Tuning a minibinder against a DUF1840 domain-containing protein

The target is a DUF1840 domain-containing protein from Pseudomonadota.

Target sequence: MLIIFKSDAYADITMFGDVAHRLLRMMGHSGTVPGAILAEDVPAVLDRLKRSIEHEKPRAPETDDEPEAEGSNDQTVSLTHRALPLIELLTAAAKKQSNVMWEKM

Starting binder sequence: SKEEIEFLRMQAKMLSSNKEELESVLRTLLANFGEFAEVYEIVKNMSEKKLKKAKKKTRKMIYKKIDKLEKELAAAQ

A model of the two together, with the target as the first chain:
């Protein structure tokens, strides 16, 4: 299942449903589809997403011996990267005071 | 998985040397696969005349990912 995130402030972002639901939960949302965030709430939602990503980061030291099991470390780094397009969309929406919505493609 | 392979093949067909279109494909790829982060950042800052190379690199990365997923799927069978 593909979910598309839309805002007048940014280009659409398409992602798999499981990725979308995970990010929506990190934003403090129920994860229902379709859904929307009013422009006035976007800054708070963006902040919550950034904080959630920060807390999911492993605090592994920068050492050359941290090839963790691919599931744990890989999952956290990958989520940080995968969240970037949505963070950019929310950032643009906050600046332009635009609503954000998502729906099934 | 099979859905991921089909998704990647679709994105490969949508690749373009137009900057806005290539960025759109890369955003979609990055939202689902973290390894596309570096090439996305490069493309965001790239002049239009270099975008043919960026399209070629992105296509290579897509097919490398497909090959990896096909091997994993076969191993799970």

No affinity measurements back what follows; every structure and outcome is a computed prediction.

1. What does shortening an acidic side chain in the binder's first helix do? The mutation is E4->D, and because the starting design has no reliable placement on the target, E4 has no known partner. The mutant underperforms the start in silico. It cannot be placed either, so contacts offer no explanation, though aspartate generally suits helices less well than glutamate.

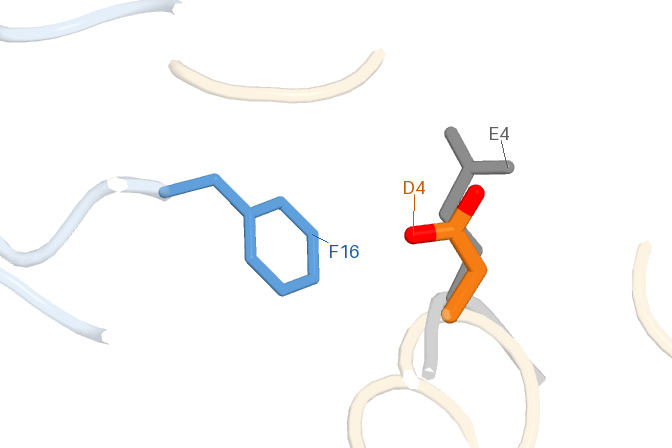
E4->D near target F16, with the old side chain in gray, the new one in orange and target residues in blue. The close-ups each come from a single predicted structure, whose polar contacts are dashed; the text follows the consensus of the predictions, so the two can differ.

2. How about E3->I/F33->L, which removes a charge from helix 1 and an aromatic ring from the loop after helix 2? Neither original residue has contacts that can be trusted. In silico, this pair underperforms the starting design. The binding arrangement stays uncertain, and the loss cannot be assigned to either mutation.

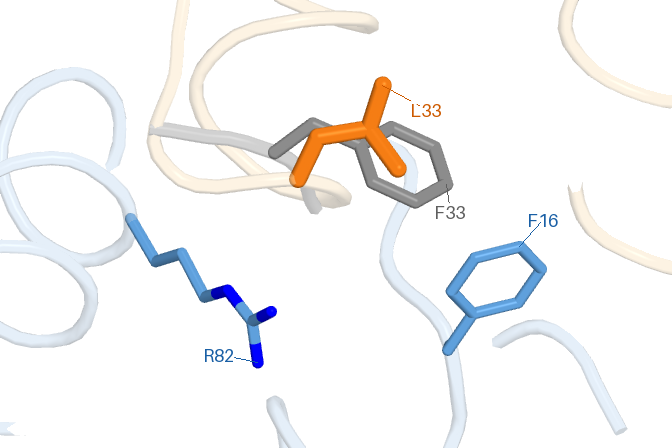
F33->L, shown with target F16 and R82.

3. Does the binder's Y40, in helix 3, need its hydroxyl? Y40->F removes only that group, from a residue whose partners are so far undefined. The result underperforms in silico, and the start remains the current lead. The hydroxyl may be useful, but with neither design reliably docked, there is no interaction to point to.

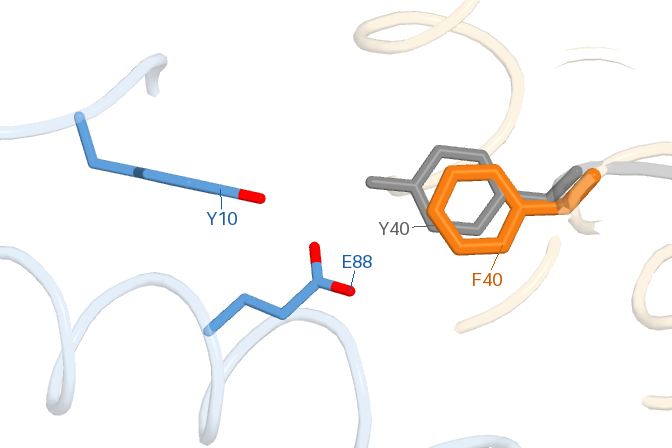
Y40->F alongside target Y10 and E88.

4. What follows from F7->M/N32->D, a flexible chain for a ring in helix 1 and an acid for an amide in helix 2? Once again, the old residues have no established contacts. This mutant underperforms the current lead in silico. It finds no convincing position on the target, and either mutation could be responsible.

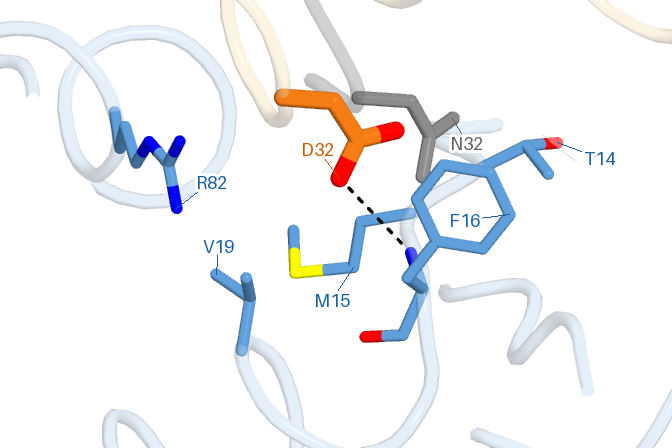
N32->D among target T14, M15, F16, V19 and R82.

5. What if T28->N puts an amide in place of a branched side chain in helix 2? The binder's T28 has no identifiable partner. The mutant outperforms the start by a wide margin in silico and becomes the current lead. A credible complex now appears, with N28 resting against target T14 and hydrogen bonding to its backbone. T14 lies in a strand, and an amide is well suited to pairing with exposed backbone groups, so this bond probably helps fix the binder's position.

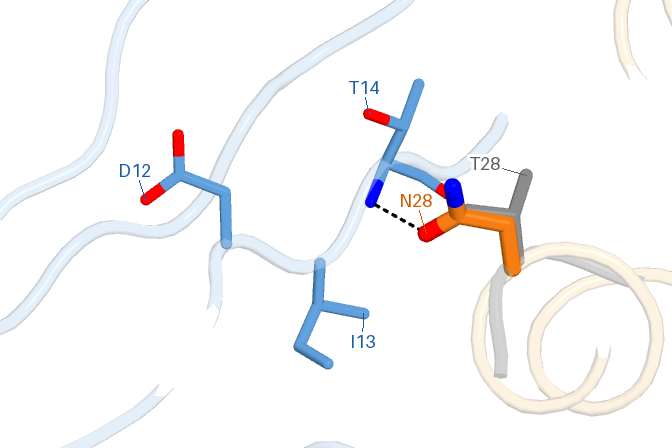
T28->N beside target D12, I13 and T14.

6. Is there room for a longer, polar side chain at binder position 31? A31->Q replaces a helix 2 methyl group that sits against target M15. In silico the mutant underperforms badly, and the well-defined complex is lost. A likely reading is that alanine fits a tight, nonpolar spot where glutamine would push the helix away from the strand.

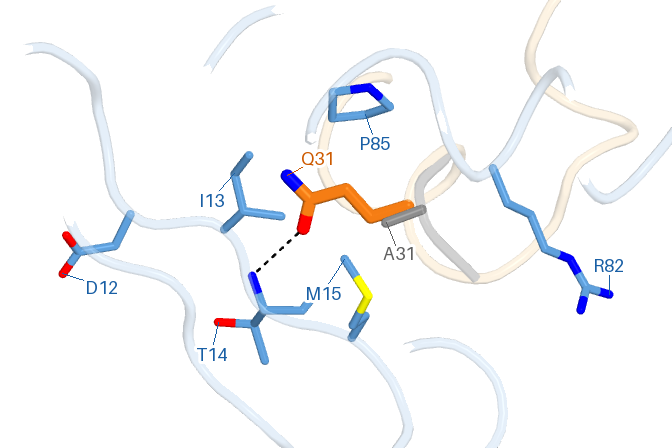
A31->Q with target D12 through M15, R82 and P85.

7. What happens when two side chains are trimmed with E4->A/A31->G? In the current lead, binder E4 lies against target F16, and A31 against M15. The double mutant heavily underperforms in silico. It no longer docks reliably, perhaps because both contacts shrink and glycine loosens helix 2. The two effects cannot be separated, although position 31 may need alanine's particular size.

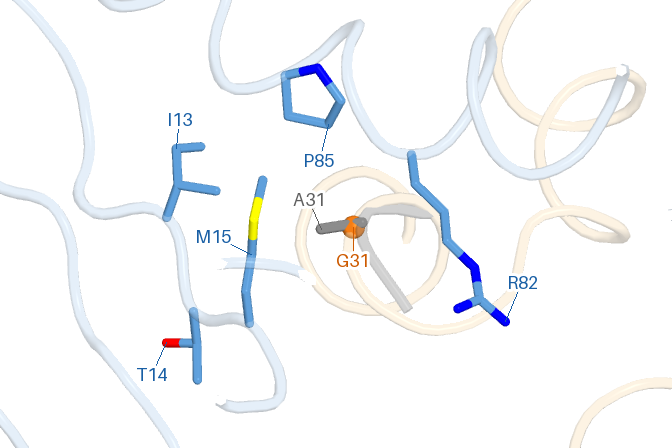
A31->G near target I13, T14, M15, R82 and P85.

8. Can leucine stand in for an aromatic ring? F7->L alters a helix 1 residue that nestles against target L2 and F16, both in strands. This mutant underperforms the current lead by a long way in silico. With no dependable complex left, it seems that hydrophobicity alone is insufficient. Phenylalanine's broad, flat face probably covers this patch in a way that leucine cannot.

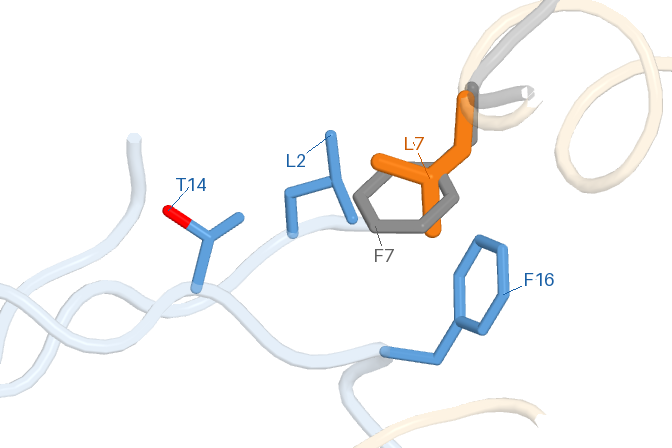
F7->L next to target L2, T14 and F16.

9. Does a negative charge near the binder's C-terminus matter? A75->E changes a helix 4 residue that makes no lasting contact with the target. The mutant performs about level with the current lead in silico and is not carried forward. E75 also stays clear of the target, which plausibly explains the indifference.

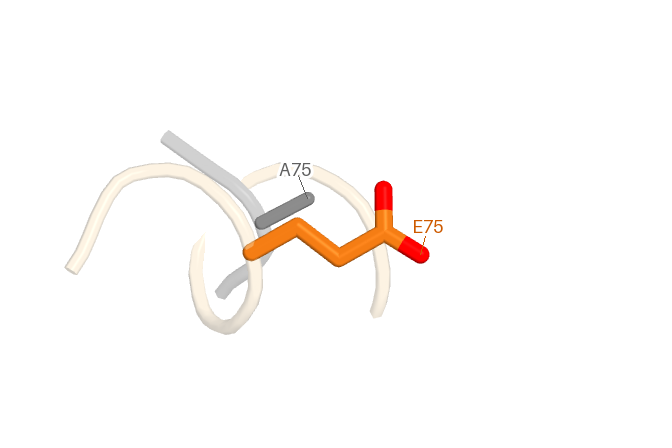
A75->E, with no target residue near enough to be drawn.

10. How does the binder respond to N28->S/A37->Q? Its N28 supplies the hydrogen bond to the backbone of target T14, while A37, in helix 3, touches target H81. Together the mutations underperform sharply in silico, and the placement becomes uncertain. Serine may be too short to reach the strand, or glutamine too bulky beside H81; this mutant cannot tell us which.

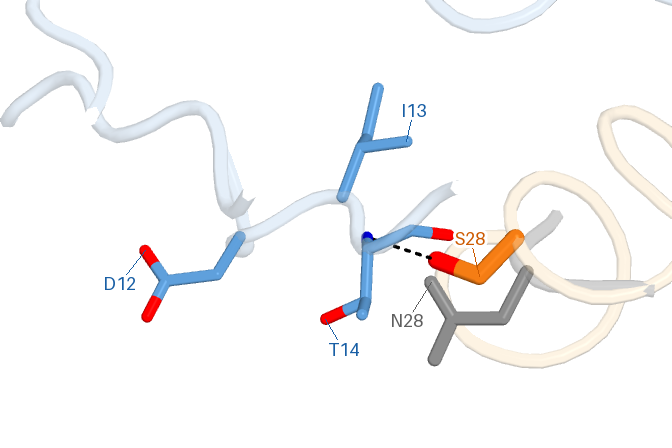
N28->S facing target D12, I13 and T14.

11. Would a nonpolar side chain of similar size serve at binder position 32? N32->L replaces an asparagine that hydrogen bonds to the backbone of target T14 and F16 and presses against M15 and F16. The mutant falls far short, underperforming the current lead in silico. No trustworthy interface remains. Leucine's side chain cannot form those bonds, so it would probably leave the strand's polar groups covered but unpaired.

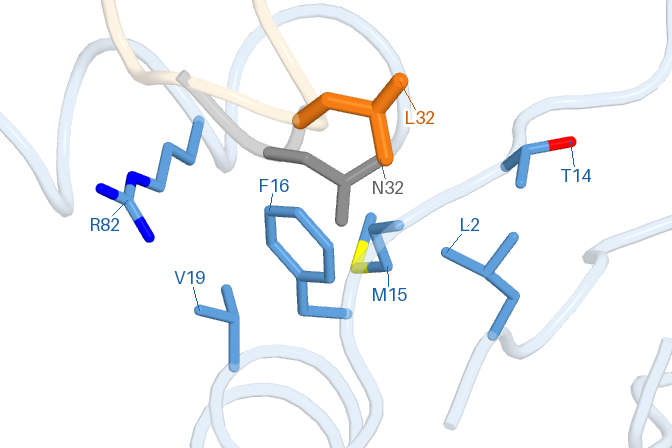
N32->L surrounded by target L2, T14, M15, F16, V19 and R82.

12. What comes of replacing two charged binder residues with E3->H/R27->L? E3 only grazes target M1 and F16, whereas R27, in helix 2, hydrogen bonds to target Y10 and lies along Y10 and P85. In silico, the pair underperforms by a large margin. The binder loses its defined position. Losing arginine's reach and polar tip is a reasonable suspect, but the histidine may contribute too.

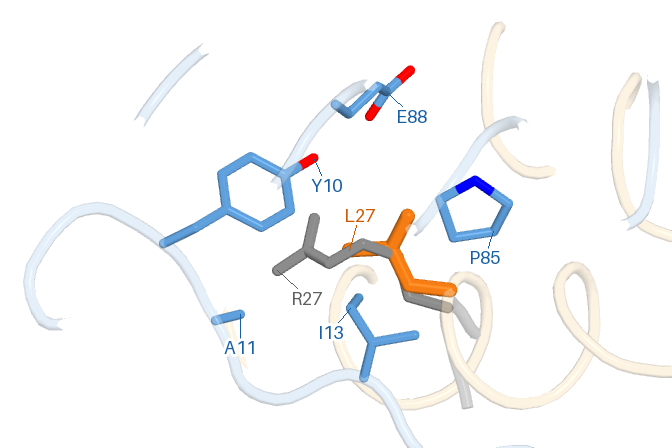
R27->L with target Y10, A11, I13, P85 and E88.

13. What does proline do in the loop between the binder's third and fourth helices? E48->P replaces a residue with no persistent target contact. The mutant greatly outperforms the current lead in silico and takes its place, keeping N28. P48 makes no steady contact either, so the interface does not explain the gain. Proline restricts the backbone and may stiffen this loop, helping to hold the helices in position.

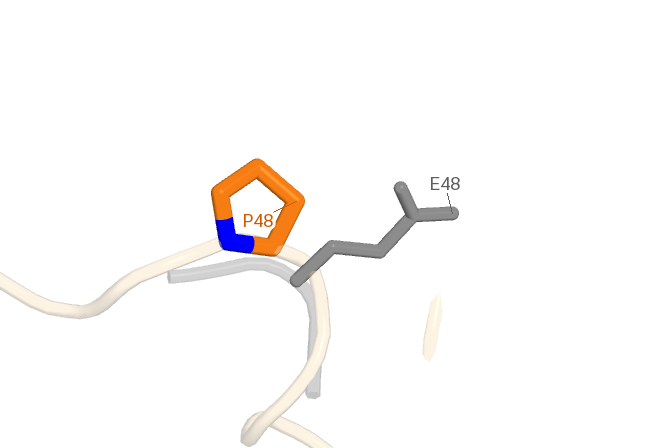
E48->P, where no target residue is close enough to appear.

14. How does E4->Y/G34->P fare, with a ring added at each of two binder sites? E4 touches target F16, and G34, at the start of helix 3, just brushes target S78, H81 and R82. This mutant outperforms in silico, and both mutations join N28 and P48 in the current lead. Y4 now lies against F16, as does binder E3, while P34 settles onto S78 and R82. Aromatic contact and a firmer helix start could each help, but neither mutation is tested alone.

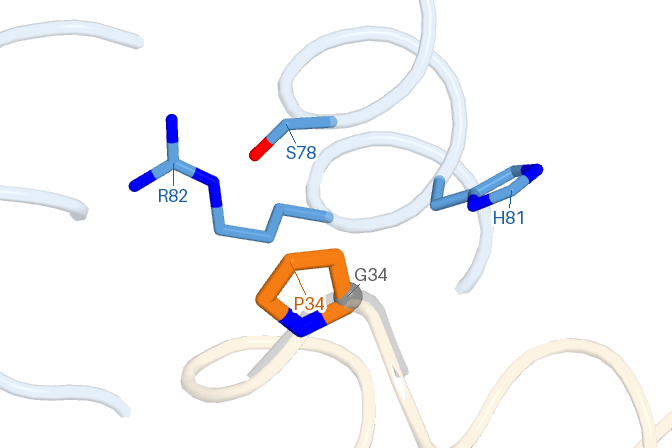
G34->P by target S78, H81 and R82.

15. Are leucine and isoleucine interchangeable in binder helix 2? L30->I reshapes a side chain that fits against H81, L84 and P85 on a target helix. The mutant underperforms the current lead severely in silico. I30 keeps H81 and P85 but loses L84, and a new backbone hydrogen bond between binder N32 and target R82 does not compensate. Isoleucine branches closer to the backbone, which probably costs it the reach this spot needs.

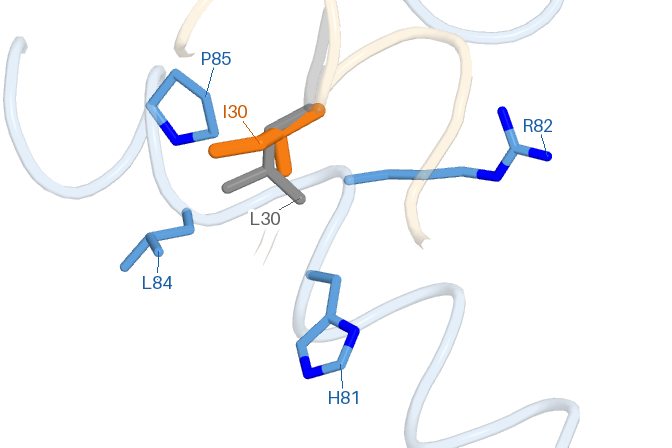
L30->I against target H81, R82, L84 and P85.

16. What changes if binder position 34 becomes small and polar? P34->S removes the ring that rests on target S78 and R82. In silico the mutant roughly matches the current lead, which keeps its proline. S34 hydrogen bonds to S78 and touches S78 and H81, apparently trading one set of contacts for another of similar value. Proline itself therefore seems dispensable here.

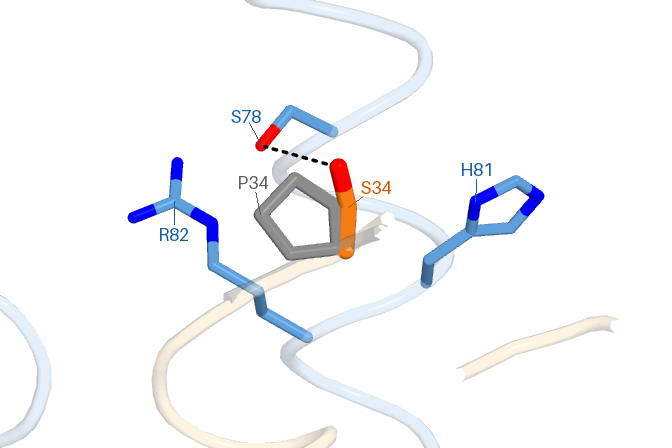
P34->S shown with target S78, H81 and R82.

17. Can an aromatic residue take over from a lysine in binder helix 3? K44->Y replaces the side chain that forms a salt bridge with target E88. The mutant underperforms in silico, and the drop is large. Y44 holds no steady contact with the target, suggesting that this site depends on a flexible, positively charged side chain meeting the acid.

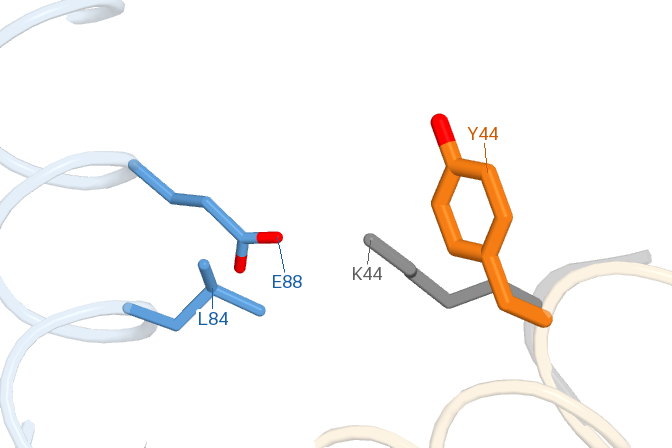
K44->Y near target L84 and E88.

The best design overall is mutant 14, which carries E4->Y/T28->N/G34->P/E48->P. It far outperforms the start in silico and has a confidently predicted interface.

Final binder sequence: SKEYIEFLRMQAKMLSSNKEELESVLRNLLANFPEFAEVYEIVKNMSPKKLKKAKKKTRKMIYKKIDKLEKELAAAQ

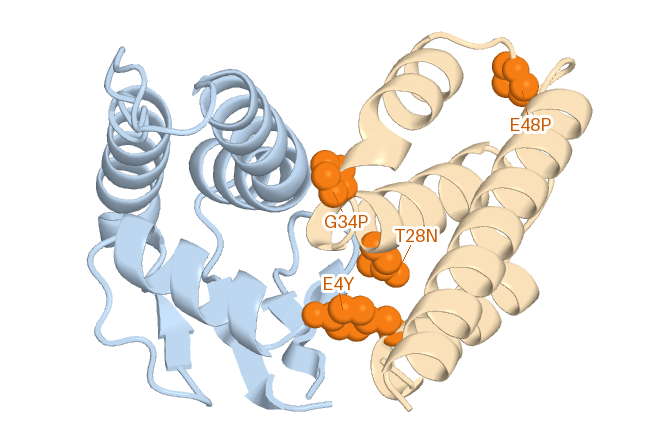
The whole final complex, with the target in pale blue, the binder in pale orange and the side chains that differ from the start as orange spheres.

The predictions favor a binder that engages both the target's strand at T14 to F16 and its helix from S78 to E88. Along the strand, they favor asparagines at binder positions 28 and 32 for hydrogen bonding to the backbone, with a small alanine at 31 against target M15. The patch formed by target L2 and F16 suits phenylalanine at binder position 7, with Y4 and E3 also covering F16.

On the target helix, the favored residues are leucine at binder position 30, reaching target H81, L84 and P85, and lysine at 44, pairing with target E88. In the final model, binder Y40 also touches L84 and hydrogen bonds to E88, A37 meets H81, and R27 spans target Y10 and P85, though A37 and R27 are never varied alone. Binder position 34 accepts proline or serine, and proline is favored at 48, away from the interface.

The predictions argue against threonine at binder position 28, glutamine at 31, leucine at 7 or 32, isoleucine at 30 and tyrosine at 44. Even conservative swaps can be costly here, so they favor preserving each side chain's shape as well as its general chemistry.